A protein surface that mixes greasy side chains with both kinds of charge poses a chemical problem: a binder has to cover the nonpolar parts without stranding the polar groups beside them. The site considered here is such a surface, formed mostly by helices, on a bacterial DUF86 domain-containing protein. The binder is a 124-residue nanobody. All structures and changes in binding are computed from modelled interfaces, and none is measured.

Target sequence: MKSDREFLRHIIDEIQFVMRETRGLTFDAFMKDEKLKRACTRSLEIIGEASKNLSAGLKKRHKDVQWKKLAGMRDKIIHFYFGVNWDIVWDVIEKRLPDLKDKVEKILQEEDGLKQGIARP

Starting nanobody: DVQLVESGGGLVQPGGSLRLSCAYSGSINKHSIFDWYRQAPGKERELVAGILYSRRQKADSTNYADSVKGRFTISRDSAKNTVYLQMNSLKPEDTAVYYCNAEVWDGYDSDDYWGQGTQVTVSS

Folding the sequences together gives this model.
Amino acid sequence: MKSDREFLRHIIDEIQFVMRETRGLTFDAFMKDEKLKRACTRSLEIIGEASKNLSAGLKKRHKDVQWKKLAGMRDKIIHFYFGVNWDIVWDVIEKRLPDLKDKVEKILQEEDGLKQGIARP
Amino acid sequence: DVQLVESGGGLVQPGGSLRLSCAYSGSINKHSIFDWYRQAPGKERELVAGILYSRRQKADSTNYADSVKGRFTISRDSAKNTVYLQMNSLKPEDTAVYYCNAEVWDGYDSDDYWGQGTQVTVSS
């Protein structure tokens, strides 16, 4: 499970970055910051790629996360003929990432608890 | 559950016009994107035109394949739950089955919904 723990931490790290850098911003302010837009888009890509690499077993144990959709997120945001759909990017940042962070942190604790469960006191 | 029904296809002479309609029902949200695709026999399906609501512009935004720019117009009537493709100055190479697609945003990704297709044939 070394790969699962590492990928879960990558997801958490990227969410924390995005939430920190967008804290208190409006959509209009976000749209004016070209560097932040690129950074947030890159972080969403990393979250999706890390999710793709999680084991099937972990994903089956934690079905409350939409793993397949999260893994496919990059293709739906970046490859539109319209360019990047910033309304969707902002919706993910504002409304989805806080919930995702809480869920992934819980998953990491539960997966660590499974390893601790096999260790004798 | 999203359903799409195309209509308006047919046989038309070169230089003619057709208007395709895509009637939709079900859970459509403000992030949904409607696209028209076409597929000619023996060719891959290609995107022809797309329409979405832009929050920044507070209006629909549209885009077109280079091969149809200036001839085709995509539009939406939300009161009638219908997307249109007005096709003018039709050419034999526009002959294809035309498909309506809705990309409905659901969390982190979109689900694609497809109509059955409507045939457009441009021939003298």
């Amino acid at each position: 499970m070394k790969s699962d723990r590492e990928f879960l931490r990558h997801i958490i790290d990227e969410i924390q970055f995005v939430m920190r850098e967008t804290r208190g911003l409006t959509f209009d302010a976000f749209m004016k910051d070209e560097k932040l837009k690129r950074a947030c888009t890159r972080s969403l890509e990393i979250i999706g790629e890390a999710s793709k690499n999680l084991s099937a077993g972990l994903k089956k144990r934690h079905k409350d996360v939409q793993w397949k959709k999260l893994a496919g997120m990059r293709d739906k945001i970046i490859h539109f003929y319209f360019g990047v759909n910033w309304d969707i990017v902002w919706d993910v940042i504002e409304k989805r990432l806080p919930d995702l962070k809480d869920k992934v942190e819980k998953i990491l604790q539960e997966e660590d608890g499974l390893k601790q469960g096999i260790a004798r006191p | 559950d999203v359903q799409l029904v195309e209509s308006g296809g047919g046989l038309v002479q070169p230089g003619g016009s057709l208007r395709l309609s895509c009637a939709y029902s079900g859970s459509i949200n403000k992030h949904s994107i409607f696209d028209w695709y076409r597929q000619a026999p023996g060719k891959e399906r290609e995107l022809v035109a797309g329409i979405l609501y832009s929050r920044r512009q507070k209006a629909d935004s549209t885009n077109y394949a280079d091969s149809v720019k200036g001839r085709f117009t995509i539009s939406r009537d939300s009161a009638k739950n219908t997307v249109y493709l007005q096709m003018n100055s039709l050419k034999p190479e526009d002959t294809a089955v035309y498909y309506c697609n809705a990309e409905v945003w659901d969390g982190y990704d979109s689900d694609d919904y497809w109509g059955q297709g409507t045939q457009v044939t441009v021939s003298s």

Numbering is sequential along each chain and follows no antibody scheme. In the starting model, the binder's CDR3 loop sets Trp105 against target Lys76, Ile77 and Ile88, while its aspartates pair with target Lys69 and Lys76. CDR1 touches target Ile88, and CDR2 reaches target Phe27, Phe82 and Asp87. This design is the first lead, and each mutant is made from the current lead and compared with it.

## Mutant 1: Arg55Lys/Tyr108Ile

Predicted binding is reduced by Arg55Lys/Tyr108Ile. In the lead, CDR2 Arg55 rests on target Phe27 and Asp87, and CDR3 Tyr108 lies against target Lys69, Leu70 and Arg96, hydrogen bonding to the Arg96 backbone. Isoleucine cannot make that side-chain bond, but the mutant has no reliable pose from which to trace the loss.

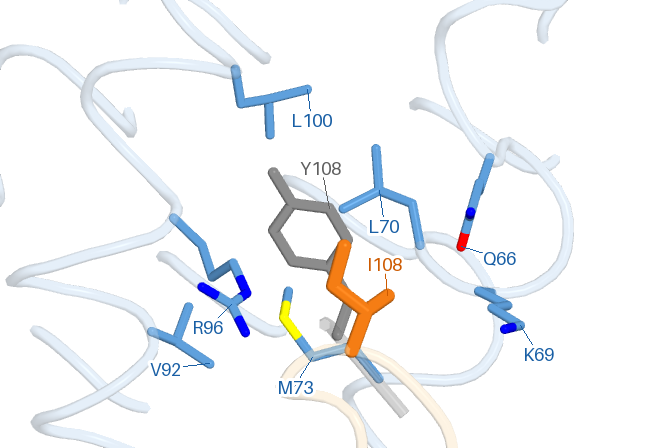
Tyr108Ile near target Lys69, Leu70 and Arg96, with the old side chain gray, the new one orange and target residues blue. Here and below, any dashes link polar atoms that lie close in one sampled model; the text counts only contacts that most of the models share.

## Mutant 2: His31Ile/Arg56Tyr

His31Ile/Arg56Tyr outperforms the starting design in silico, and both changes are carried forward. In CDR1, His31 touches target Ile88, whereas Ile31 also covers Asp87 and Asp91. In CDR2, Arg56 only grazes the target, but Tyr56 lies against Phe27 and Trp90 and hydrogen bonds to Asp91 and Glu94. A ring with a polar tip plausibly suits this patch of aromatics and acids. The pose also shifts, bringing binder Ser54 to target Asp87 and binder Arg55 into a salt bridge with target Asp91.

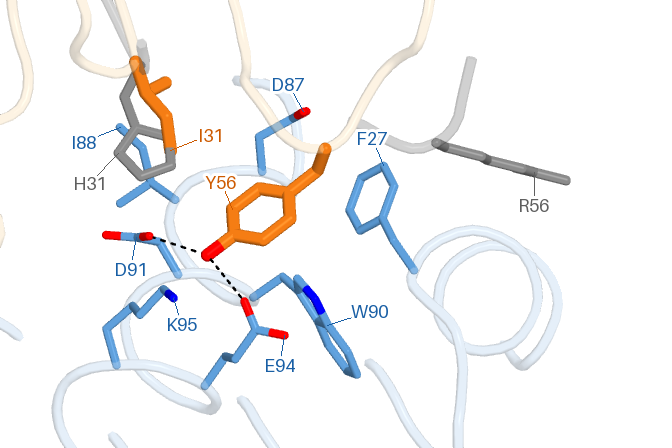
Arg56Tyr and His31Ile near target Phe27, Ile88, Trp90, Asp91 and Glu94, with the old binder laid onto the new pose.

## Mutant 3: Ile31Trp/Ser54Glu

Ile31Trp/Ser54Glu ranks far worse and yields no dependable pose. Both original residues contact target Asp87, Ser54 through a hydrogen bond. Glutamate could repel that acid, and tryptophan could crowd the space that isoleucine fills, though neither explanation is tested separately.

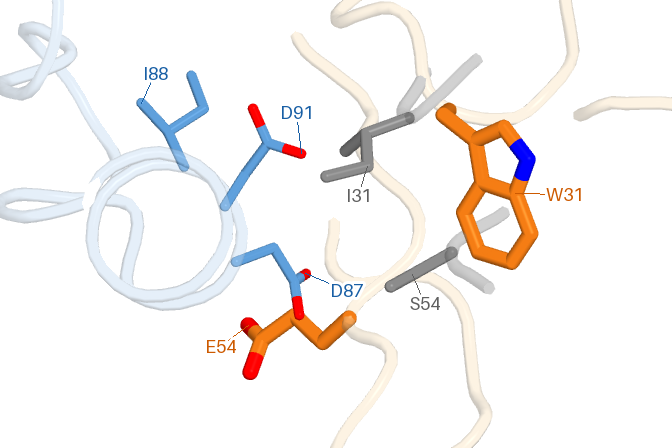
Ile31Trp and Ser54Glu near target Asp87, Ile88 and Asp91.

## Mutant 4: Gln57Asn/Tyr108Asn

With Gln57Asn/Tyr108Asn, predicted binding is reduced. CDR2 Gln57 hydrogen bonds to target Asp87, but the shorter Asn57 loses that bond. Asn108 only brushes target Gln66, Lys69 and Arg96, which the tyrosine covers. Both amides appear to lack the necessary reach.

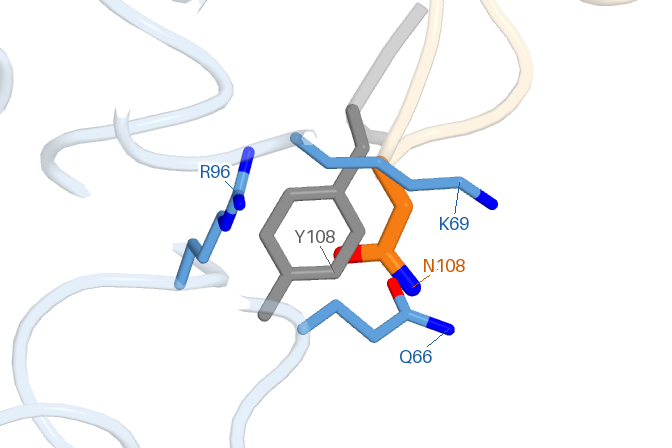
Tyr108Asn near target Gln66, Lys69 and Arg96.

## Mutant 5: Leu52Ala/Gln57Thr

The Leu52Ala/Gln57Thr mutant underperforms in silico. CDR2 Leu52 hardly meets the target, and Ala52 gains contact with target Phe82 in a shifted pose. However, Thr57 gives up the bond to target Asp87, and binder Tyr56 loses its hold on target Asp91. These losses probably outweigh the new contacts.

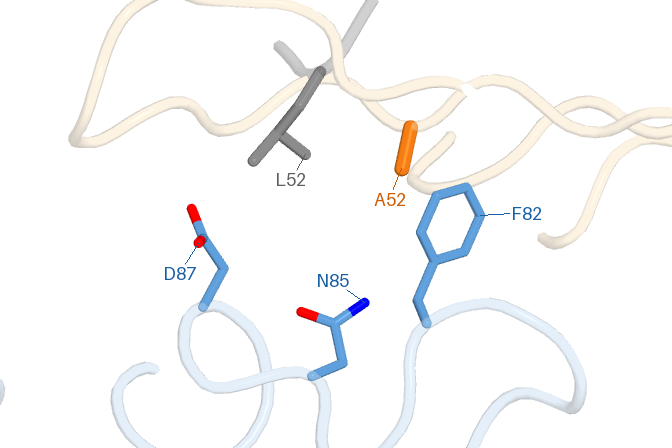
Leu52Ala near target Phe82, Asn85 and Asp87.

## Mutant 6: Arg55Lys/Tyr108Glu

Predicted binding is essentially unchanged by Arg55Lys/Tyr108Glu, and the current lead is kept. Like the arginine, Lys55 pairs with target Asp91 while sitting close to the like-charged Lys95. Glu108 hydrogen bonds to target Gln66 and forms a salt bridge with Lys69, which binder Asp106 relinquishes. Polar pairing at this basic patch seems able to stand in for the tyrosine's contacts.

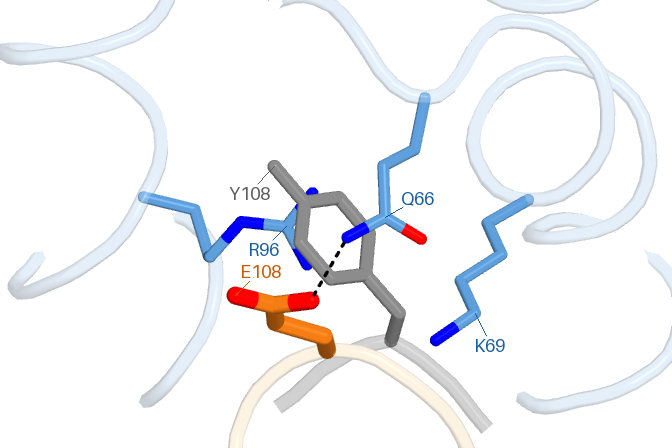
Tyr108Glu near target Gln66, Lys69 and Arg96.

## Mutant 7: Tyr56Glu

The single change Tyr56Glu ranks worse. Glutamate loses the ring contacts with target Phe27 and Trp90 and the hydrogen bonds to Asp91 and Glu94, acids that it would be expected to repel. The pose shifts, and binder Ser54 and Arg55 lose their acidic partners too. Tyr56 therefore appears to help position CDR2.

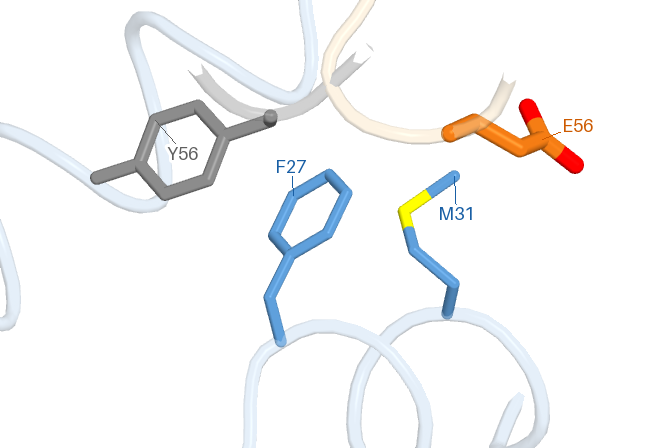
Tyr56Glu near target Phe27 and Met31, with the old binder laid onto the new pose.

## Mutant 8: Asp106Trp

Asp106Trp performs about as well as the current lead in silico and is not retained. The CDR3 salt bridge to target Lys69 disappears, and the tryptophan finds no stable partner. Binder Tyr108 meanwhile gains contact with target Leu70, Met73 and Val92. The salt bridge is thus either of little value or offset by this rearrangement.

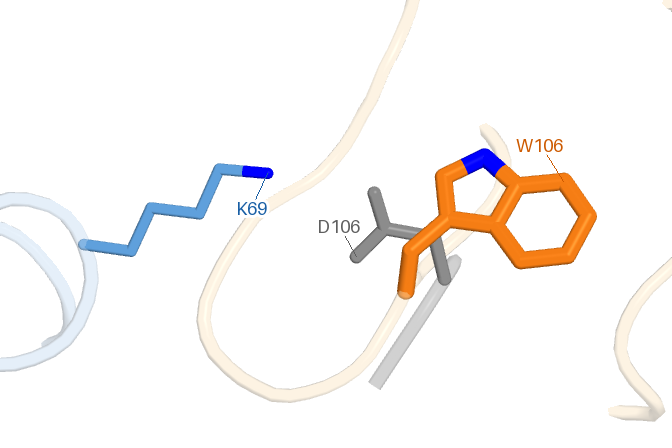
Asp106Trp near target Lys69.

## Mutant 9: Leu52Ala/Trp105Gly

Predicted binding falls with Leu52Ala/Trp105Gly. Trp105 covers target Ile88 and Val92 and hydrogen bonds to Asp91, and glycine replaces none of this. Ala52 again reaches target Phe82, but the pose moves and binder Ile31 loses its contacts. Uncovering the nonpolar patch is a likely cost, although the alanine may contribute.

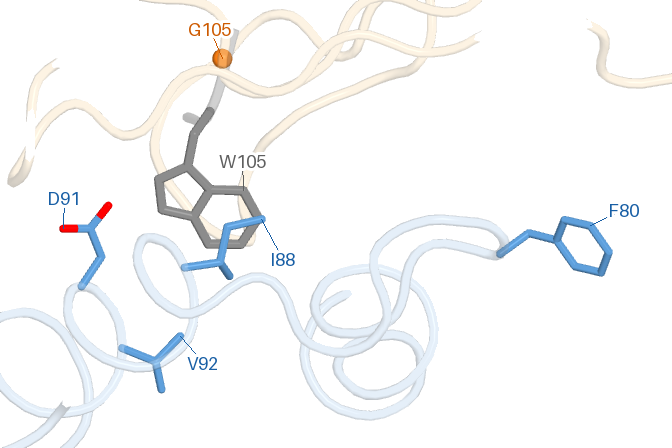
Trp105Gly near target Ile88, Asp91 and Val92.

## Mutant 10: Gly107Gln/Tyr108Trp

Gly107Gln/Tyr108Trp improves predicted binding and becomes the current lead. Where glycine offers almost nothing, Gln107 hydrogen bonds to target Gln66 and leans on Arg96. Trp108 keeps the tyrosine's neighbours and extends to target Leu70, Met73, Val92, Leu97 and Leu100. The larger ring seems to fill a hydrophobic pocket while the glutamine serves its polar rim, but their shares of the gain cannot be separated. The gain comes despite loss of the salt bridge between binder Asp106 and target Lys69.

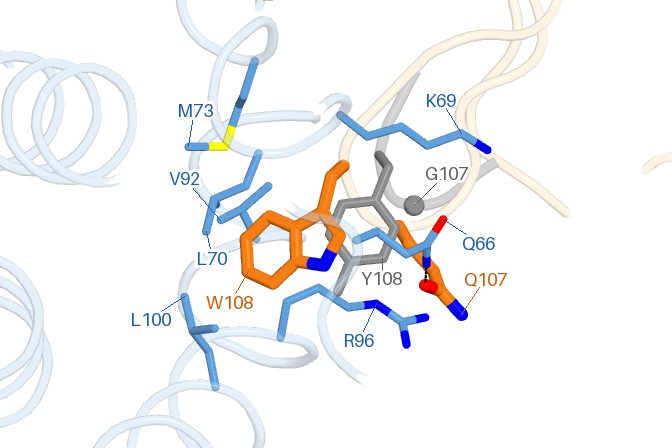
Tyr108Trp and Gly107Gln near target Gln66, Leu70, Met73, Val92, Arg96 and Leu100.

## Mutant 11: Leu52Met/Trp108Ile

Leu52Met/Trp108Ile underperforms by a wide margin in silico. Met52 picks up target Phe82, but Ile108 retains only target Lys69, Leu70 and Arg96, leaving much of the pocket uncovered. Binder Ser54 also loses its bond to target Asp87. The result suggests that hydrophobicity at position 108 is insufficient without reach.

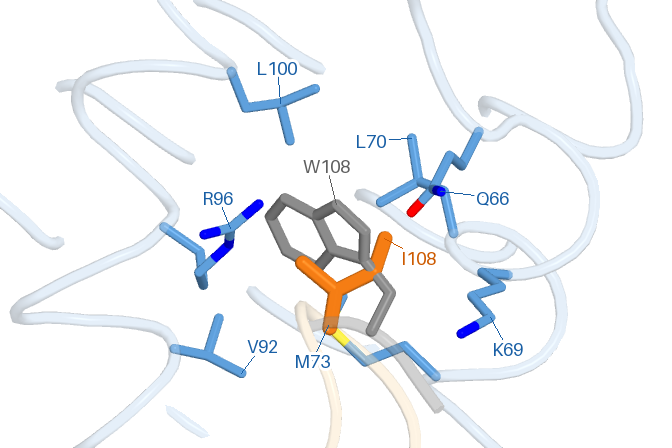
Trp108Ile near target Lys69, Leu70, Met73, Val92, Arg96 and Leu100.

## Mutant 12: Arg55Lys/Trp105Tyr

Predicted binding is sharply reduced by Arg55Lys/Trp105Tyr. Lys55 preserves the salt bridge to target Asp91 but sits near the positive Lys95. Tyr105 keeps target Ile88 while losing Lys76 and Val92, and binder Asp109 no longer pairs with target Lys76. The smaller ring is a plausible cause, though the lysine cannot be excluded.

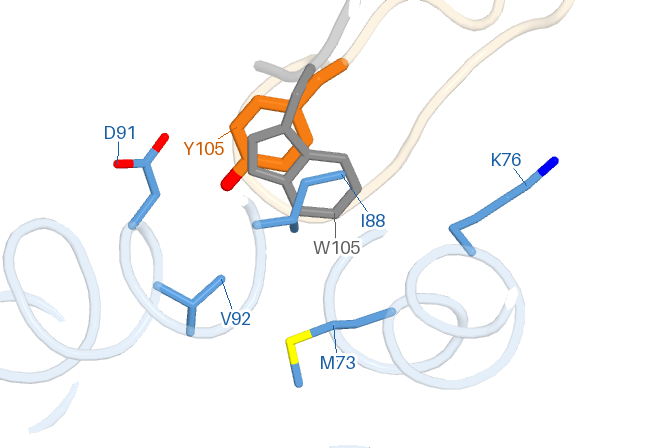
Trp105Tyr near target Lys76, Ile88 and Val92.

## Mutant 13: Leu52Tyr/Gln107Tyr

The pair Leu52Tyr/Gln107Tyr ranks much worse. Tyr52 stays as peripheral as the leucine. Tyr107 trades the hydrogen bond to target Gln66 for one to Asp99, and binder Trp108 loses touch with target Gln66. These modest differences do not account for so large a drop.

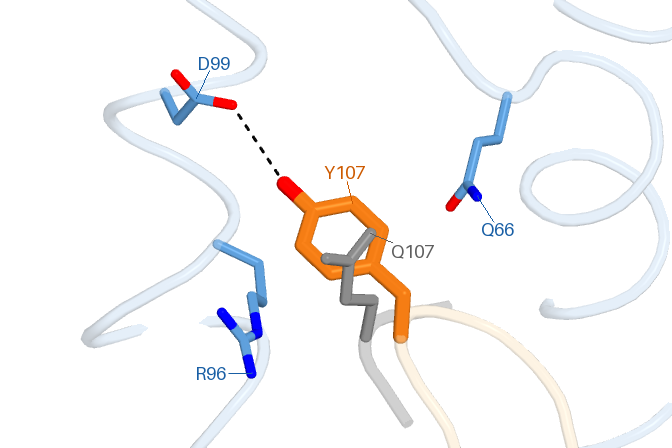
Gln107Tyr near target Gln66, Arg96 and Asp99.

## Mutant 14: Leu52Phe

On its own, Leu52Phe reduces predicted binding. Both side chains merely skim target Asp87. Elsewhere, binder Asp106 regains target Lys69 and binder Trp108 loses target Gln66. The contacts give no clear explanation, and the leucine may matter for the shape of CDR2.

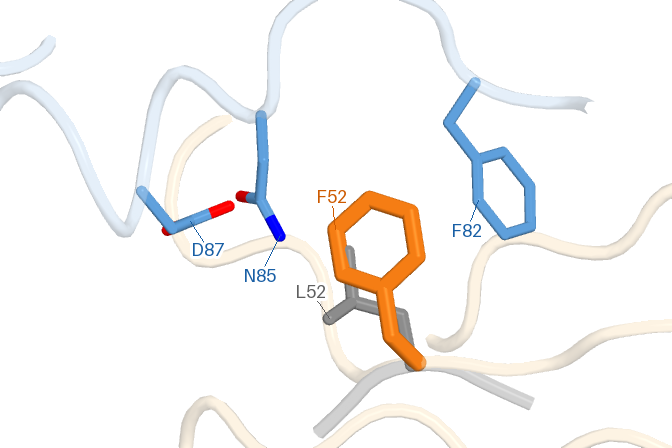
Leu52Phe near target Phe82, Asn85 and Asp87.

## Mutant 15: Gly50Gln/Leu52His

Gly50Gln/Leu52His ranks worse than the current lead. At the base of CDR2, Gln50 reaches target Phe82, and His52 adds a hydrogen bond to target Asp87. Since contacts are only gained, the cost may lie in loop strain or in stripping water from the new polar groups.

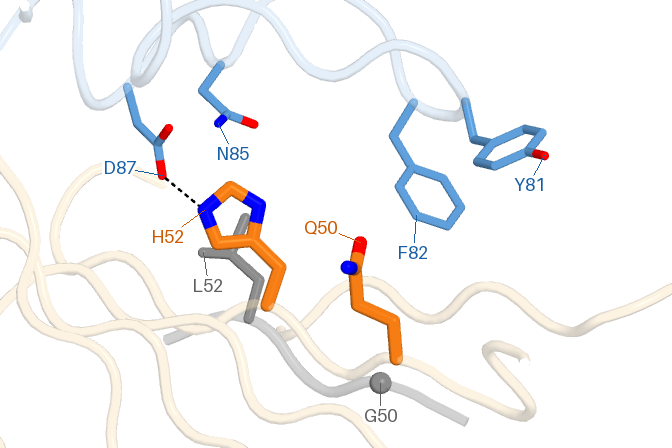
Leu52His and Gly50Gln near target Tyr81, Phe82, Asn85 and Asp87.

## Mutant 16: Gln57Arg

Predicted binding is improved by Gln57Arg, which is carried forward. The glutamine's hydrogen bond to target Asp87 becomes a salt bridge, and the longer side chain also lies against target Phe27. Arginine appears to supply both reach and complementary charge, and as the only change it can be credited with the gain.

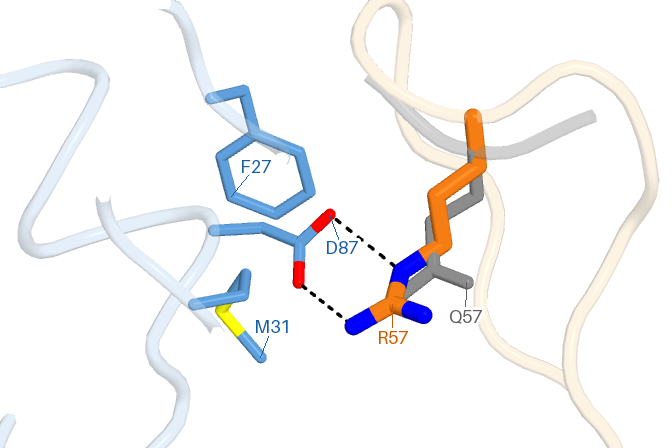
Gln57Arg near target Phe27, Met31 and Asp87.

## Mutant 17: Ser54Arg/Arg55Lys

Ser54Arg/Arg55Lys underperforms severely in silico. Arg54 replaces the serine's hydrogen bond to target Asp87 with a salt bridge, and Lys55 pairs with target Asp91 while remaining near Lys95. Yet binder Ile31 loses target Asp87, Ile88 and Asp91. A bulky residue at position 54 may displace CDR1, costing more than the extra charge pairs return.

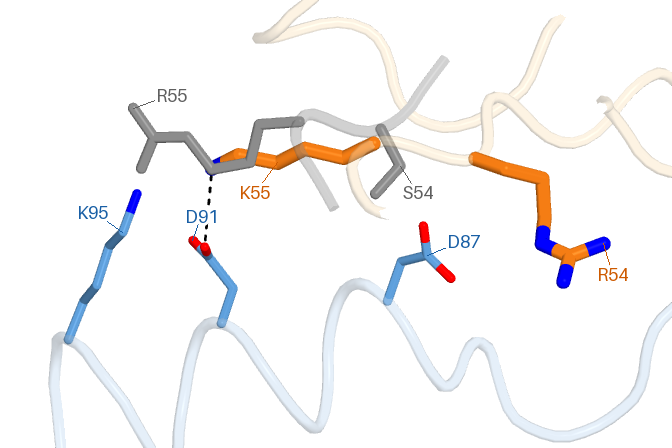
Arg55Lys and Ser54Arg near target Asp87, Asp91 and Lys95.

## Mutant 18: Arg57Gln/Trp108Tyr

Restoring two earlier residues with Arg57Gln/Trp108Tyr reduces predicted binding. Gln57 returns to a neutral hydrogen bond with target Asp87 and loses Phe27. Tyr108 occupies part of the pocket but misses target Gln66, Leu97 and Leu100. The glutamine is already known to rank below arginine, so the tyrosine's share is uncertain.

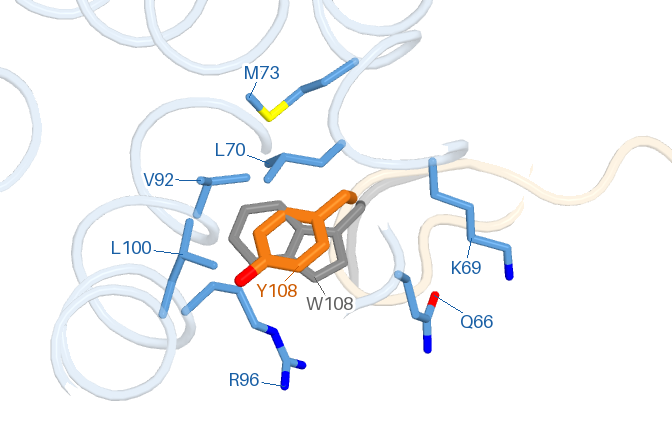
Trp108Tyr near target Gln66, Leu70, Met73, Val92, Arg96 and Leu100.

## The final design and what the site favors

The best design overall is mutant 16, which carries His31Ile/Arg56Tyr/Gln57Arg/Gly107Gln/Tyr108Trp. It ranks far better than the starting nanobody, and its predicted interface is of moderate confidence.

Final nanobody: DVQLVESGGGLVQPGGSLRLSCAYSGSINKISIFDWYRQAPGKERELVAGILYSRYRKADSTNYADSVKGRFTISRDSAKNTVYLQMNSLKPEDTAVYYCNAEVWDQWDSDDYWGQGTQVTVSS

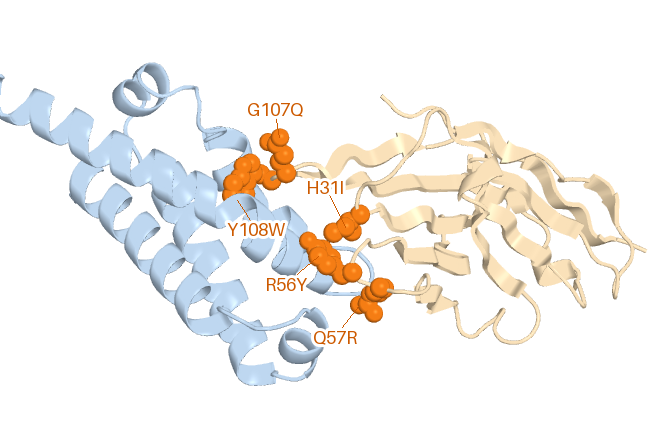
The whole final complex, with the target pale blue, the binder pale orange and side chains that differ from the start as orange spheres.

The predictions favor a binder that engages two regions. In the first, CDR3 covers nonpolar surface with large rings: Trp108 in the pocket formed by target Leu70, Met73, Val92, Leu97 and Leu100, and Trp105 over target Ile77 and Ile88. Polar residues serve the edges, with binder Gln107 bonding to target Gln66 and binder Asp109 pairing with target Lys76.

In the second, CDR1 and CDR2 meet the acids and aromatics around target Asp87. Here the models favor a compact hydrophobe at binder position 31, a small hydrogen-bond donor at 54, a tyrosine at 56 and a long, positive side chain at 57. The evidence is most direct for Tyr56 and Arg57, since the other preferences come from paired changes.

The predictions argue against acidic residues facing this acidic patch, added bulk at binder positions 31 and 54, and smaller replacements for either CDR3 tryptophan. They also favor keeping binder Leu52, because every mutant that alters it ranks worse despite its slight contact with the target. Added hydrogen bonds and salt bridges do not reliably improve predicted binding, and they seem most useful when the surrounding packing stays intact.